A binder at this site has to satisfy oily and polar groups side by side. Aromatic and aliphatic side chains lie among lysines, a glutamate and exposed backbone, and covering a polar group without offering it a partner is costly. The target is a putative glutathione-dependent formaldehyde-activating enzyme from Pseudomonadota, and the binder is a nanobody.

Target sequence: MEICFITKRSRRIPNAWHFRFALNLVFTAQWFRFGGSVSCKVIMYLGSCLCGEVKYKLLSEPKKASNCHCTMCQKQHGAAFATYASLPKNDLVYISGLSALAEYNSSGSIVRKFCKVCGSSMEWGGSSQYPDWVSVAIATLDSPYKPNKIIDIQTDTKVCWLNYS

Starting nanobody: QVQLVESGGGLVQAGGSLRLSCAASGYTDDNYIMGWFRQAPGKEREGVAAMRLYYGTTLYADSVKGRFTISRDKGKNTVYLQMDSLKPEDTATYYCAALDLRYDDPDKFHWGQGTQVTVSS

Co-folded model of the target and the binder:
Amino acid sequence: MEICFITKRSRRIPNAWHFRFALNLVFTAQWFRFGGSVSCKVIMYLGSCLCGEVKYKLLSEPKKASNCHCTMCQKQHGAAFATYASLPKNDLVYISGLSALAEYNSSGSIVRKFCKVCGSSMEWGGSSQYPDWVSVAIATLDSPYKPNKIIDIQTDTKVCWLNYS
Amino acid sequence: QVQLVESGGGLVQAGGSLRLSCAASGYTDDNYIMGWFRQAPGKEREGVAAMRLYYGTTLYADSVKGRFTISRDKGKNTVYLQMDSLKPEDTATYYCAALDLRYDDPDKFHWGQGTQVTVSS
């Protein structure tokens, strides 16, 4: 968790996109301190579904990216693999269109969320191994994001029709 | 406009239990943190428990961890605070609160009117 300090001047910096705003820090500071203000530098990433009904923001840069080659990801995305950007789940905030966000429990505690209007896959989460993490479908990000590394997982079920190593 | 109505306060002996309820209206999605603050006479208001509605993630003050449980009935749009093993130091006015996560205005808590909890020794 990043530590932030509140000043009123940080809310007046002209480029608000550079404020860093960790949800866990805001949650802790505001909830347990009389509802006072917490402000910090926040890097904010915006994302949306194809039709624009569902929009979200990320309050921190995604921490890792992966290509998942499992058959469930292939079927859900209609693709050779699904590419995810993963971050602490408290840093994912939907800003509009939650009523259009549908969910499917695909295996165990795993929940896959998608726009029911246009079909875009949006969110993957609920892993019992990583319960505090969530992934967004990387292609739904509208803000520029280039991960340092993309790892391939579940490669035992890679499709045979795509020459990709 | 978010509206919060608490209920369930009262007088209870030490070691007893109470369940507080907070009925919420005026919001249409789960983009809120909801939970409970308390204020004892002569003391500052302090956070007790909170839930991020979208994921169900919870936080508790150290003084109540293991004794209090926050929960939600989405169908009734109600958040509960189950208070077990109550102590005299838990005596306070308990306030339900909600914070809209869509906006970067952390001064915009919505507050209930409060319900009194008194724990006798």
């Amino acid at each position: 968790m990043e530590i932030c300090f509140i000043t009123k001047r940080s809310r007046r910096i002209p480029n608000a996109w550079h404020f860093r705003f960790a949800l866990n820090l805001v949650f802790t500071a505001q909830w347990f301190r009389f509802g006072g203000s917490v402000s910090c530098k926040v890097i904010m990433y915006l994302g949306s579904c194809l039709c624009g009904e569902v929009k979200y923001k990320l309050l921190s840069e995604p921490k890792k990216a992966s290509n998942c080659h499992c058959t469930m990801c292939q079927k859900q995305h209609g693709a050779a693999f699904a590419t995810y950007a993963s971050l602490p789940k408290n840093d994912l905030v939907y800003i509009s269109g939650l009523s259009a966000l549908a969910e499917y429990n695909s295996s165990g505690s795993i929940v896959r969320k998608f726009c029911k209007v246009c079909g875009s896959s949006m969110e993957w989460g609920g892993s019992s191994q990583y319960p505090d993490w969530v992934s967004v479908a990387i292609a739904t990000l509208d803000s520029p994001y280039k991960p340092n590394k993309i790892i391939d997982i579940q490669t035992d079920t890679k499709v045979c029709w795509l020459n990709y190593s | 406009q978010v509206q919060l109505v608490e209920s369930g306060g009262g007088l209870v002996q030490a070691g007893g239990s109470l369940r507080l309820s907070c009925a919420a209206s005026g919001y249409t999605d789960d983009n809120y943190i909801m939970g409970w603050f308390r204020q004892a006479p002569g003391k500052e208001r302090e956070g007790v428990a909170a839930m991020r509605l979208y994921y169900g993630t919870t936080l508790y003050a150290d003084s109540v961890k293991g004794r209090f449980t926050i929960s939600r009935d989405k169908g009734k749009n109600t958040v509960y605070l189950q208070m077990d093993s109550l102590k005299p130091e838990d005596t306070a006015t308990y306030y339900c609160a909600a914070l809209d996560l869509r906006y970067d205005d952390p001064d915009k808590f919505h507050w209930g009117q409060g319900t009194q909890v008194t724990v006798s020794s």

Both chains are numbered sequentially, without an antibody numbering scheme. All structures and binding effects here are model predictions, and experiments might show otherwise.

## Variant 1: Y54R and Y55F

Under Y54R and Y55F, predicted binding is worse. In the binder's CDR2, Tyr54 lies against the target's Tyr94, Leu98 and Lys113 and hydrogen-bonds to Lys113 and Glu123. Tyr55 rests on Lys89 and also bonds to Glu123. The variant has no reliable placement, but arginine plausibly suffers from lacking a ring and bringing positive charge near Lys113.

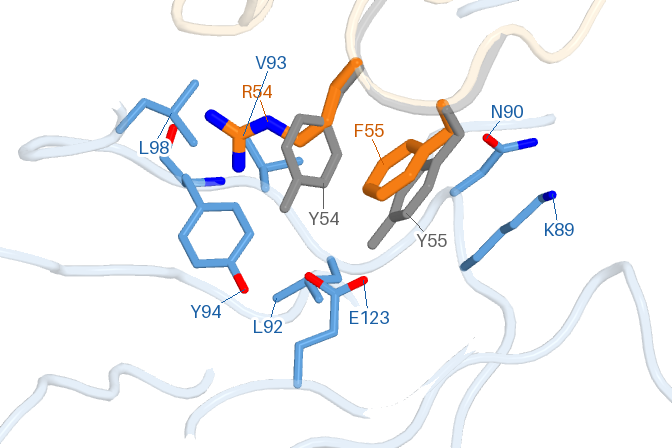
Y54R and Y55F laid onto the earlier pose near target Lys89, Tyr94, Leu98 and Glu123, with old side chains gray, new ones orange and target residues blue. Dashes in these pictures mark polar contacts in a single prediction; some don't hold up in repeat predictions, and the text doesn't count them.

## Variant 2: Y54V and R102L

For this binder, Y54V with R102L is predicted to hinder binding. Valine lacks the reach and hydroxyl of Tyr54. In CDR3, Arg102 touches the target's Ile95 and bonds through its backbone to Lys57. The new pose is uncertain, and either substitution could be responsible.

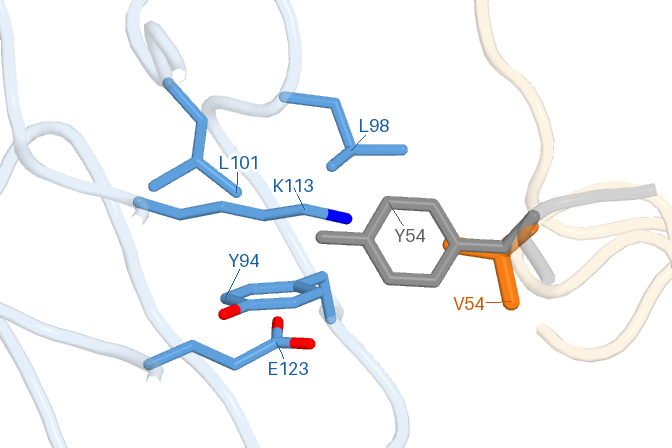
Y54V laid onto the earlier pose beside target Tyr94, Leu98, Lys113 and Glu123.

## Variant 3: Y55F

Y55F alone likely makes the nanobody a tighter binder, and this becomes the working design. Phe55 gives up the hydrogen bond to the target's Glu123, keeps Lys89 and adds Val134, suggesting that this spot suits a plain hydrophobic ring. Tyr54 now also leans on Glu123, while Ala50 loses the target's Phe27 and Arg52 loses its bond to the Lys89 backbone. The result points to Y54R as the liability in variant 1.

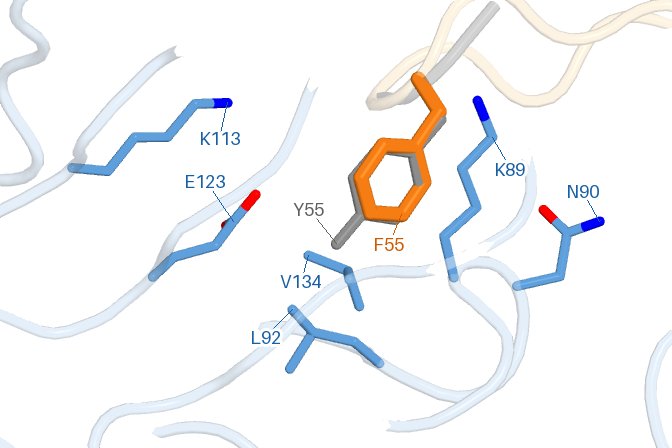
Y55F with target Lys89, Glu123 and Val134.

## Variant 4: D30A and T57I

The prediction is that D30A with T57I weakens binding. Asp30 in CDR1 only grazes the target's Leu98, as Thr57 in CDR2 does Lys89 and Asn90. Such light contacts do not explain the decline, and the variant cannot be placed with confidence.

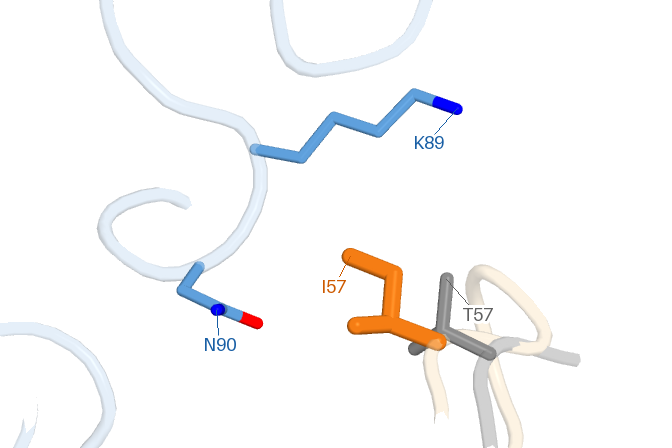
T57I beside target Lys89 and Asn90.

## Variant 5: R52L

With R52L, modelled binding deteriorates sharply against the working design. Arg52 in CDR2 hydrogen-bonds to the backbone of the target's Asn90 and Leu92. Arginine is a long, versatile donor, well suited to backbone carbonyls, whereas leucine's side chain can donate nothing. No dependable pose emerges, and this lone substitution suggests that those bonds anchor the loop.

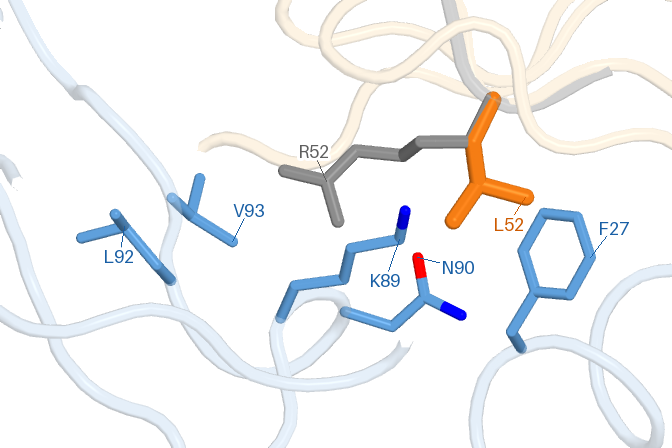
R52L laid onto the earlier pose near target Asn90 and Leu92.

## Variant 6: Y54S and L99F

Under Y54S and L99F, predicted binding is far worse. Serine keeps a hydroxyl, but is probably too short to reach the target's Lys113 and Glu123 or cover Tyr94 and Leu98. Phenylalanine adds bulk in CDR3, where Leu99 meets the target's Gln30. With the pose unresolved, the two effects cannot be separated.

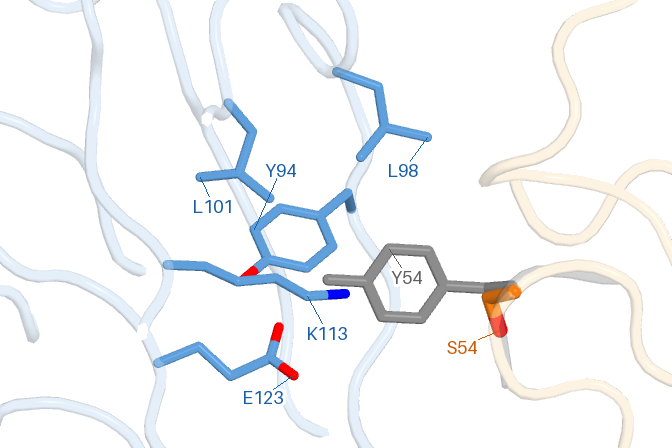
Y54S laid onto the earlier pose among target Tyr94, Leu98, Lys113 and Glu123.

## Variant 7: L99Y and R102S

L99Y with R102S is roughly binding-neutral in the model, and neither is kept. Tyr99 only brushes the target's Gln30, while Ser102 loses the backbone bond to Lys57 and firm contact with Ile95. The pose shifts and the binder's Thr57 settles against Asn90. Neither original side chain seems essential, and tolerance of a ring at 99 casts suspicion on Y54S in variant 6.

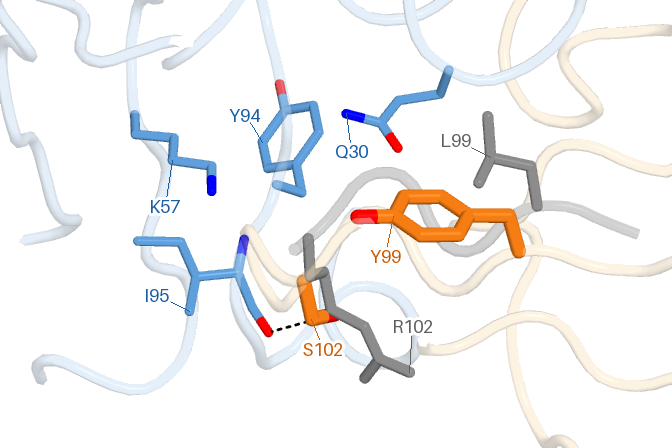
L99Y and R102S with target Gln30, Lys57, Tyr94 and Ile95.

## Variant 8: D29L and D105G

D29L with D105G likely makes the binder neither tighter nor looser, so the working design stands. Asp29 in CDR1 rests on the target's Leu98, and Asp105 in CDR3 skims Arg20. Neither replacement finds a lasting contact, and Arg52 loses its Asn90 backbone bond as the pose moves. These aspartates appear to contribute little in this arrangement.

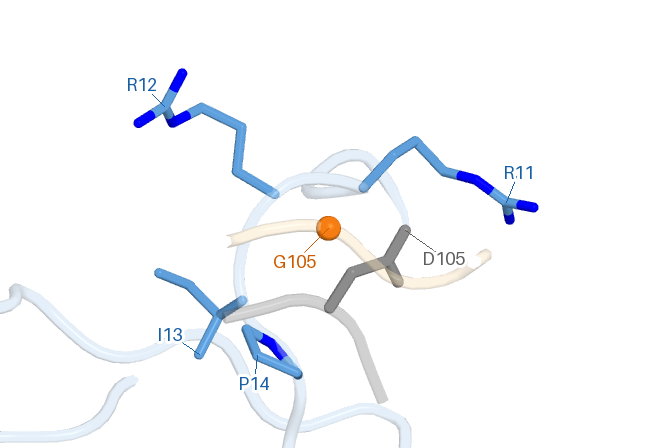
D105G near target Arg11, Arg12, Ile13 and Pro14.

## Variant 9: D30A and N31E

The model suggests that D30A with N31E greatly strengthens binding, and both are carried forward. Where Asp30 grazed the target's Leu98, Ala30 sits against Ile95, a sensible neighbour for a methyl group. Glu31, like Asn31 before it, bonds to the Tyr94 backbone, and adds a backbone-to-backbone bond there. In the shifted pose, the binder's Asp29 contacts Gly97 and pairs its backbone with those of Gly97 and Leu98.

A closer backbone fit along CDR1 may explain the gain. Neither substitution can take sole credit, and D30A also appeared in the unfavorable variant 4.

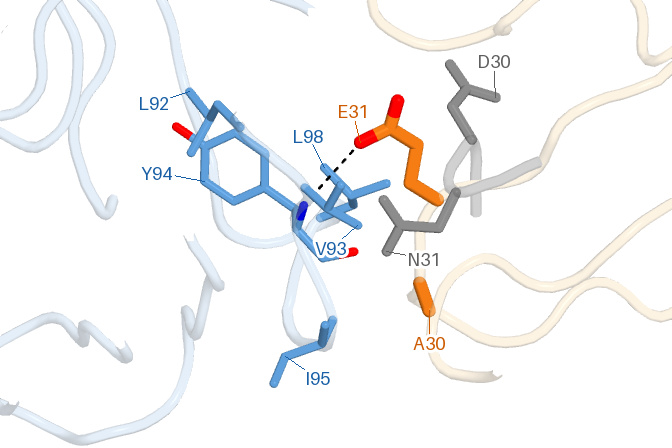
D30A and N31E with target Tyr94, Ile95 and Leu98.

## Variant 10: R52S and L59Y

With R52S and L59Y, computed binding falls far below the working design. Serine probably cannot span the distance to the target's Asn90 and Leu92 backbone, and it covers less of Phe27. Leu59 in CDR2 touches the target's Phe27, Thr28 and Phe32, but the pose is too uncertain to show what tyrosine does there. Given variant 5, losing Arg52 could be explanation enough.

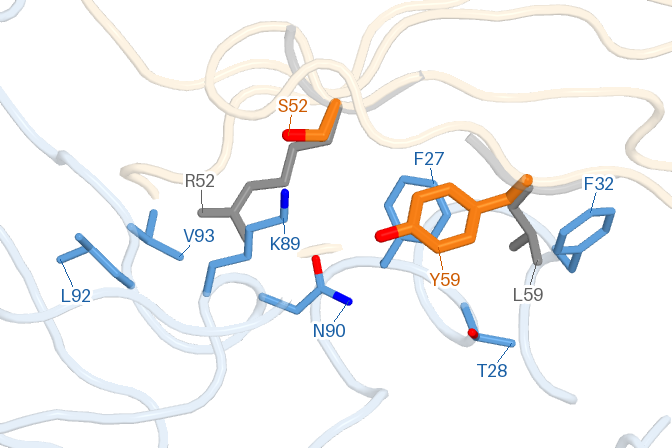
R52S and L59Y laid onto the earlier pose near target Phe27, Phe32, Asn90 and Leu92.

## Variant 11: Y54I and F55K

Under Y54I and F55K, predicted binding is much worse, with no trustworthy pose. Isoleucine cannot reproduce the hydrogen bonds of Tyr54, which by now also touches the target's Leu101. Lysine puts a charge where Phe55 meets Leu92, Val134 and the like-charged Lys89. Both changes look chemically unfavorable.

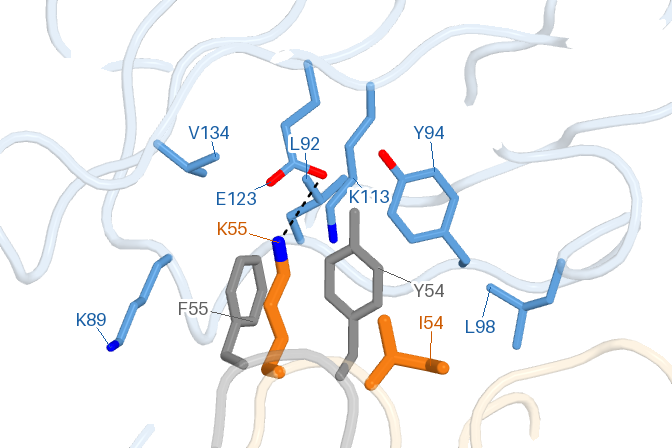
Y54I and F55K with target Lys89, Leu92, Tyr94, Lys113, Glu123 and Val134.

## Variant 12: R52G and F55L

For this binder, R52G with F55L is expected to hinder binding severely. Glycine removes the side chain that bonds to the target's Asn90 and Leu92. Leucine stays hydrophobic but offers Lys89, Leu92 and Val134 no flat ring. The placement is unreliable, and the loss of Arg52 prevents a separate judgment of Leu55.

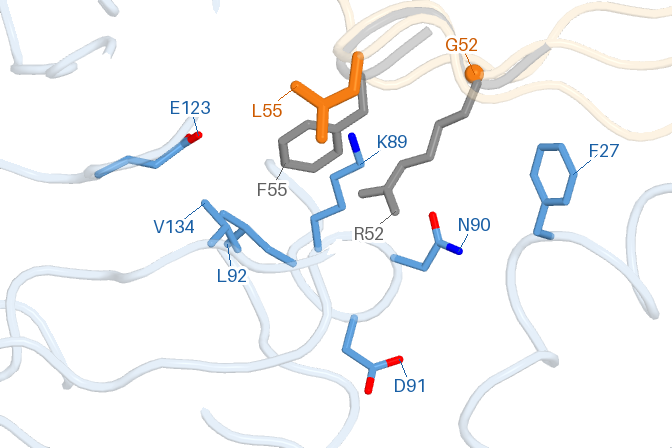
R52G and F55L laid onto the earlier pose near target Lys89, Asn90, Leu92 and Val134.

## Variant 13: E31N and I33Y

E31N with I33Y likely makes a far looser binder. The first restores asparagine at a position that bonds to the target's Tyr94 backbone. The second enlarges Ile33, a CDR1 residue lying against the target's Phe27 and Trp31. Crowding is possible, but without a credible pose it cannot be distinguished from the loss of Glu31.

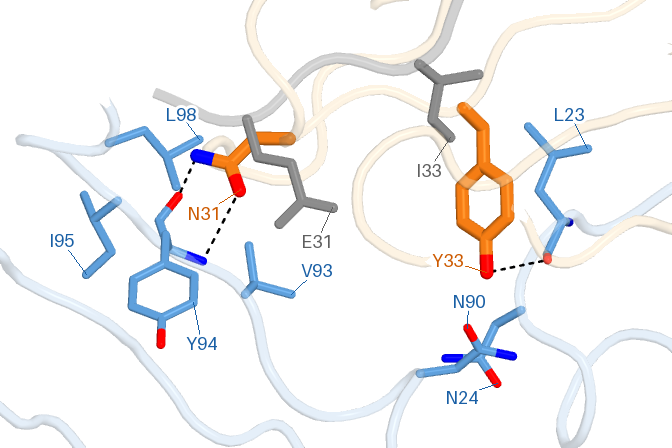
E31N and I33Y with target Leu23, Asn24, Tyr94 and Ile95.

## Variant 14: Y54I and R102L

The prediction is that Y54I with R102L weakens binding greatly. Leu102 keeps arginine's contact with the target's Ile95. Ile54 retains Tyr94 and bonds to Lys113 through its backbone, but loses Leu98, Leu101 and Glu123. As the pose shifts, Arg52 lets go of Asn90 and Phe55 leaves Val134. This suggests that Tyr54 helps position its CDR2 neighbours too.

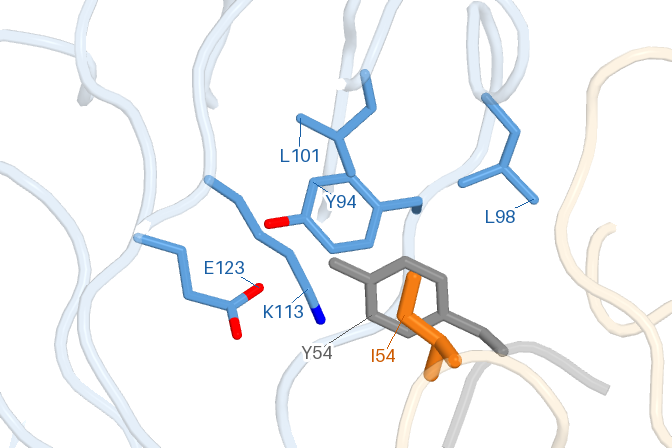
Y54I with target Tyr94, Leu98, Leu101, Lys113 and Glu123.

## Variant 15: A50M and L59Y

With A50M and L59Y, modelled binding improves, and both join the working design. In CDR2, Ala50 touched the target's Trp31, whereas the longer Met50 meets Phe21 in a shifted pose. Tyr59 keeps Phe27 but gives up Thr28 and Phe32. The binder's framework Phe37 trades Trp31 for Trp17 and Phe21, and Thr57 gains a hydrogen bond to Asn90. Ile33 also leaves Trp31, and Glu31 retains only its backbone-to-backbone bond with Tyr94.

Flexible, nonpolar methionine suits aromatic neighbours, so the gain may come from this rearranged packing, though it belongs to the pair. Tyr59 is evidently tolerated, which further implicates R52S in variant 10.

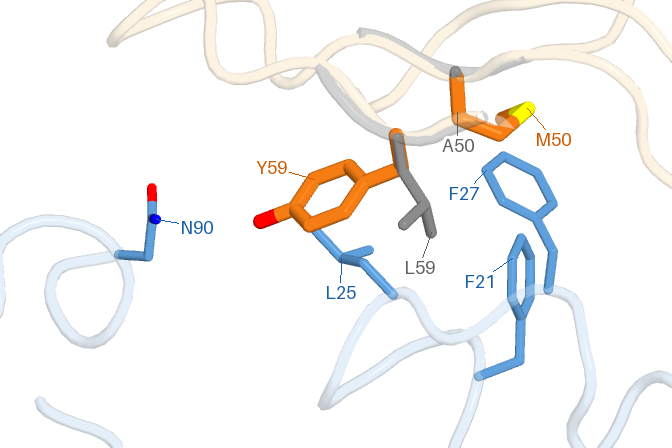
A50M and L59Y with target Phe21, Leu25, Phe27 and Asn90, the old binder laid onto the new pose.

## Variant 16: L101V and D104V

Under L101V and D104V, predicted binding is far worse. In CDR3, Val101 keeps leucine's contact with the target's Val93 but loses the backbone bond to Lys57. Position 104 moves from Leu23 to Phe27. The pose changes, and the binder's Phe37 and Tyr59 lose Phe21 and Phe27, respectively. Two β-branched residues may reshape the loop at the expense of packing elsewhere.

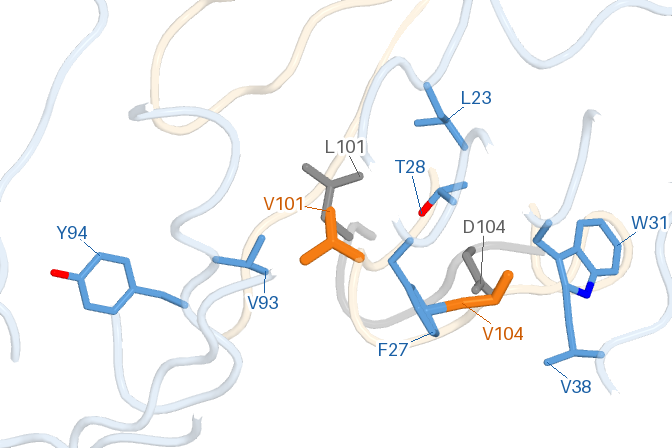
L101V and D104V with target Leu23, Phe27, Trp31 and Val93.

## The final design

Variant 15 is the best overall, carrying D30A, N31E, A50M, Y55F and L59Y. Its predicted binding is far better than that of the start, and its interface is modelled with confidence.

Final sequence: QVQLVESGGGLVQAGGSLRLSCAASGYTDAEYIMGWFRQAPGKEREGVAMMRLYFGTTYYADSVKGRFTISRDKGKNTVYLQMDSLKPEDTATYYCAALDLRYDDPDKFHWGQGTQVTVSS

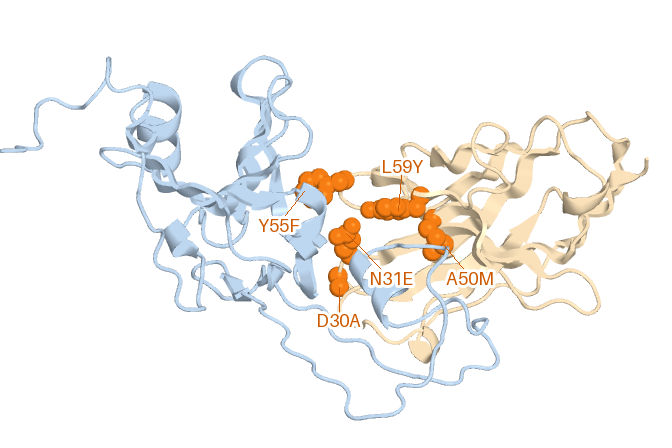
The whole final complex, with the target pale blue, the binder pale orange and side chains that differ from the start as orange spheres.

## What this target wants

The predictions favor a CDR2 with arginine at 52 to bond to the target's Asn90 and Leu92 backbone, and tyrosine at 54 to cover Tyr94, Leu98 and Leu101 while bonding to Lys113 and Glu123. Every variant replacing either residue is predicted to bind worse. Position 55 favors phenylalanine over tyrosine against Lys89, Leu92 and Val134.

In CDR1, they favor Ala30 together with Glu31, which accompanies backbone pairing with the target's Tyr94, Gly97 and Leu98. The binder's Asp29 also bonds to Ser99, although it sits near the like-charged Glu53. The target's Trp17, Phe21 and Phe27 suit hydrophobic or aromatic partners, supplied by the binder's Phe37, Met50, Tyr59 and Phe109.

Positions 99 and 102 look more permissive. The predictions argue against replacing Arg52 or Tyr54, and, less firmly because these came in pairs, against lysine at 55, tyrosine at 33 and valines at both 101 and 104.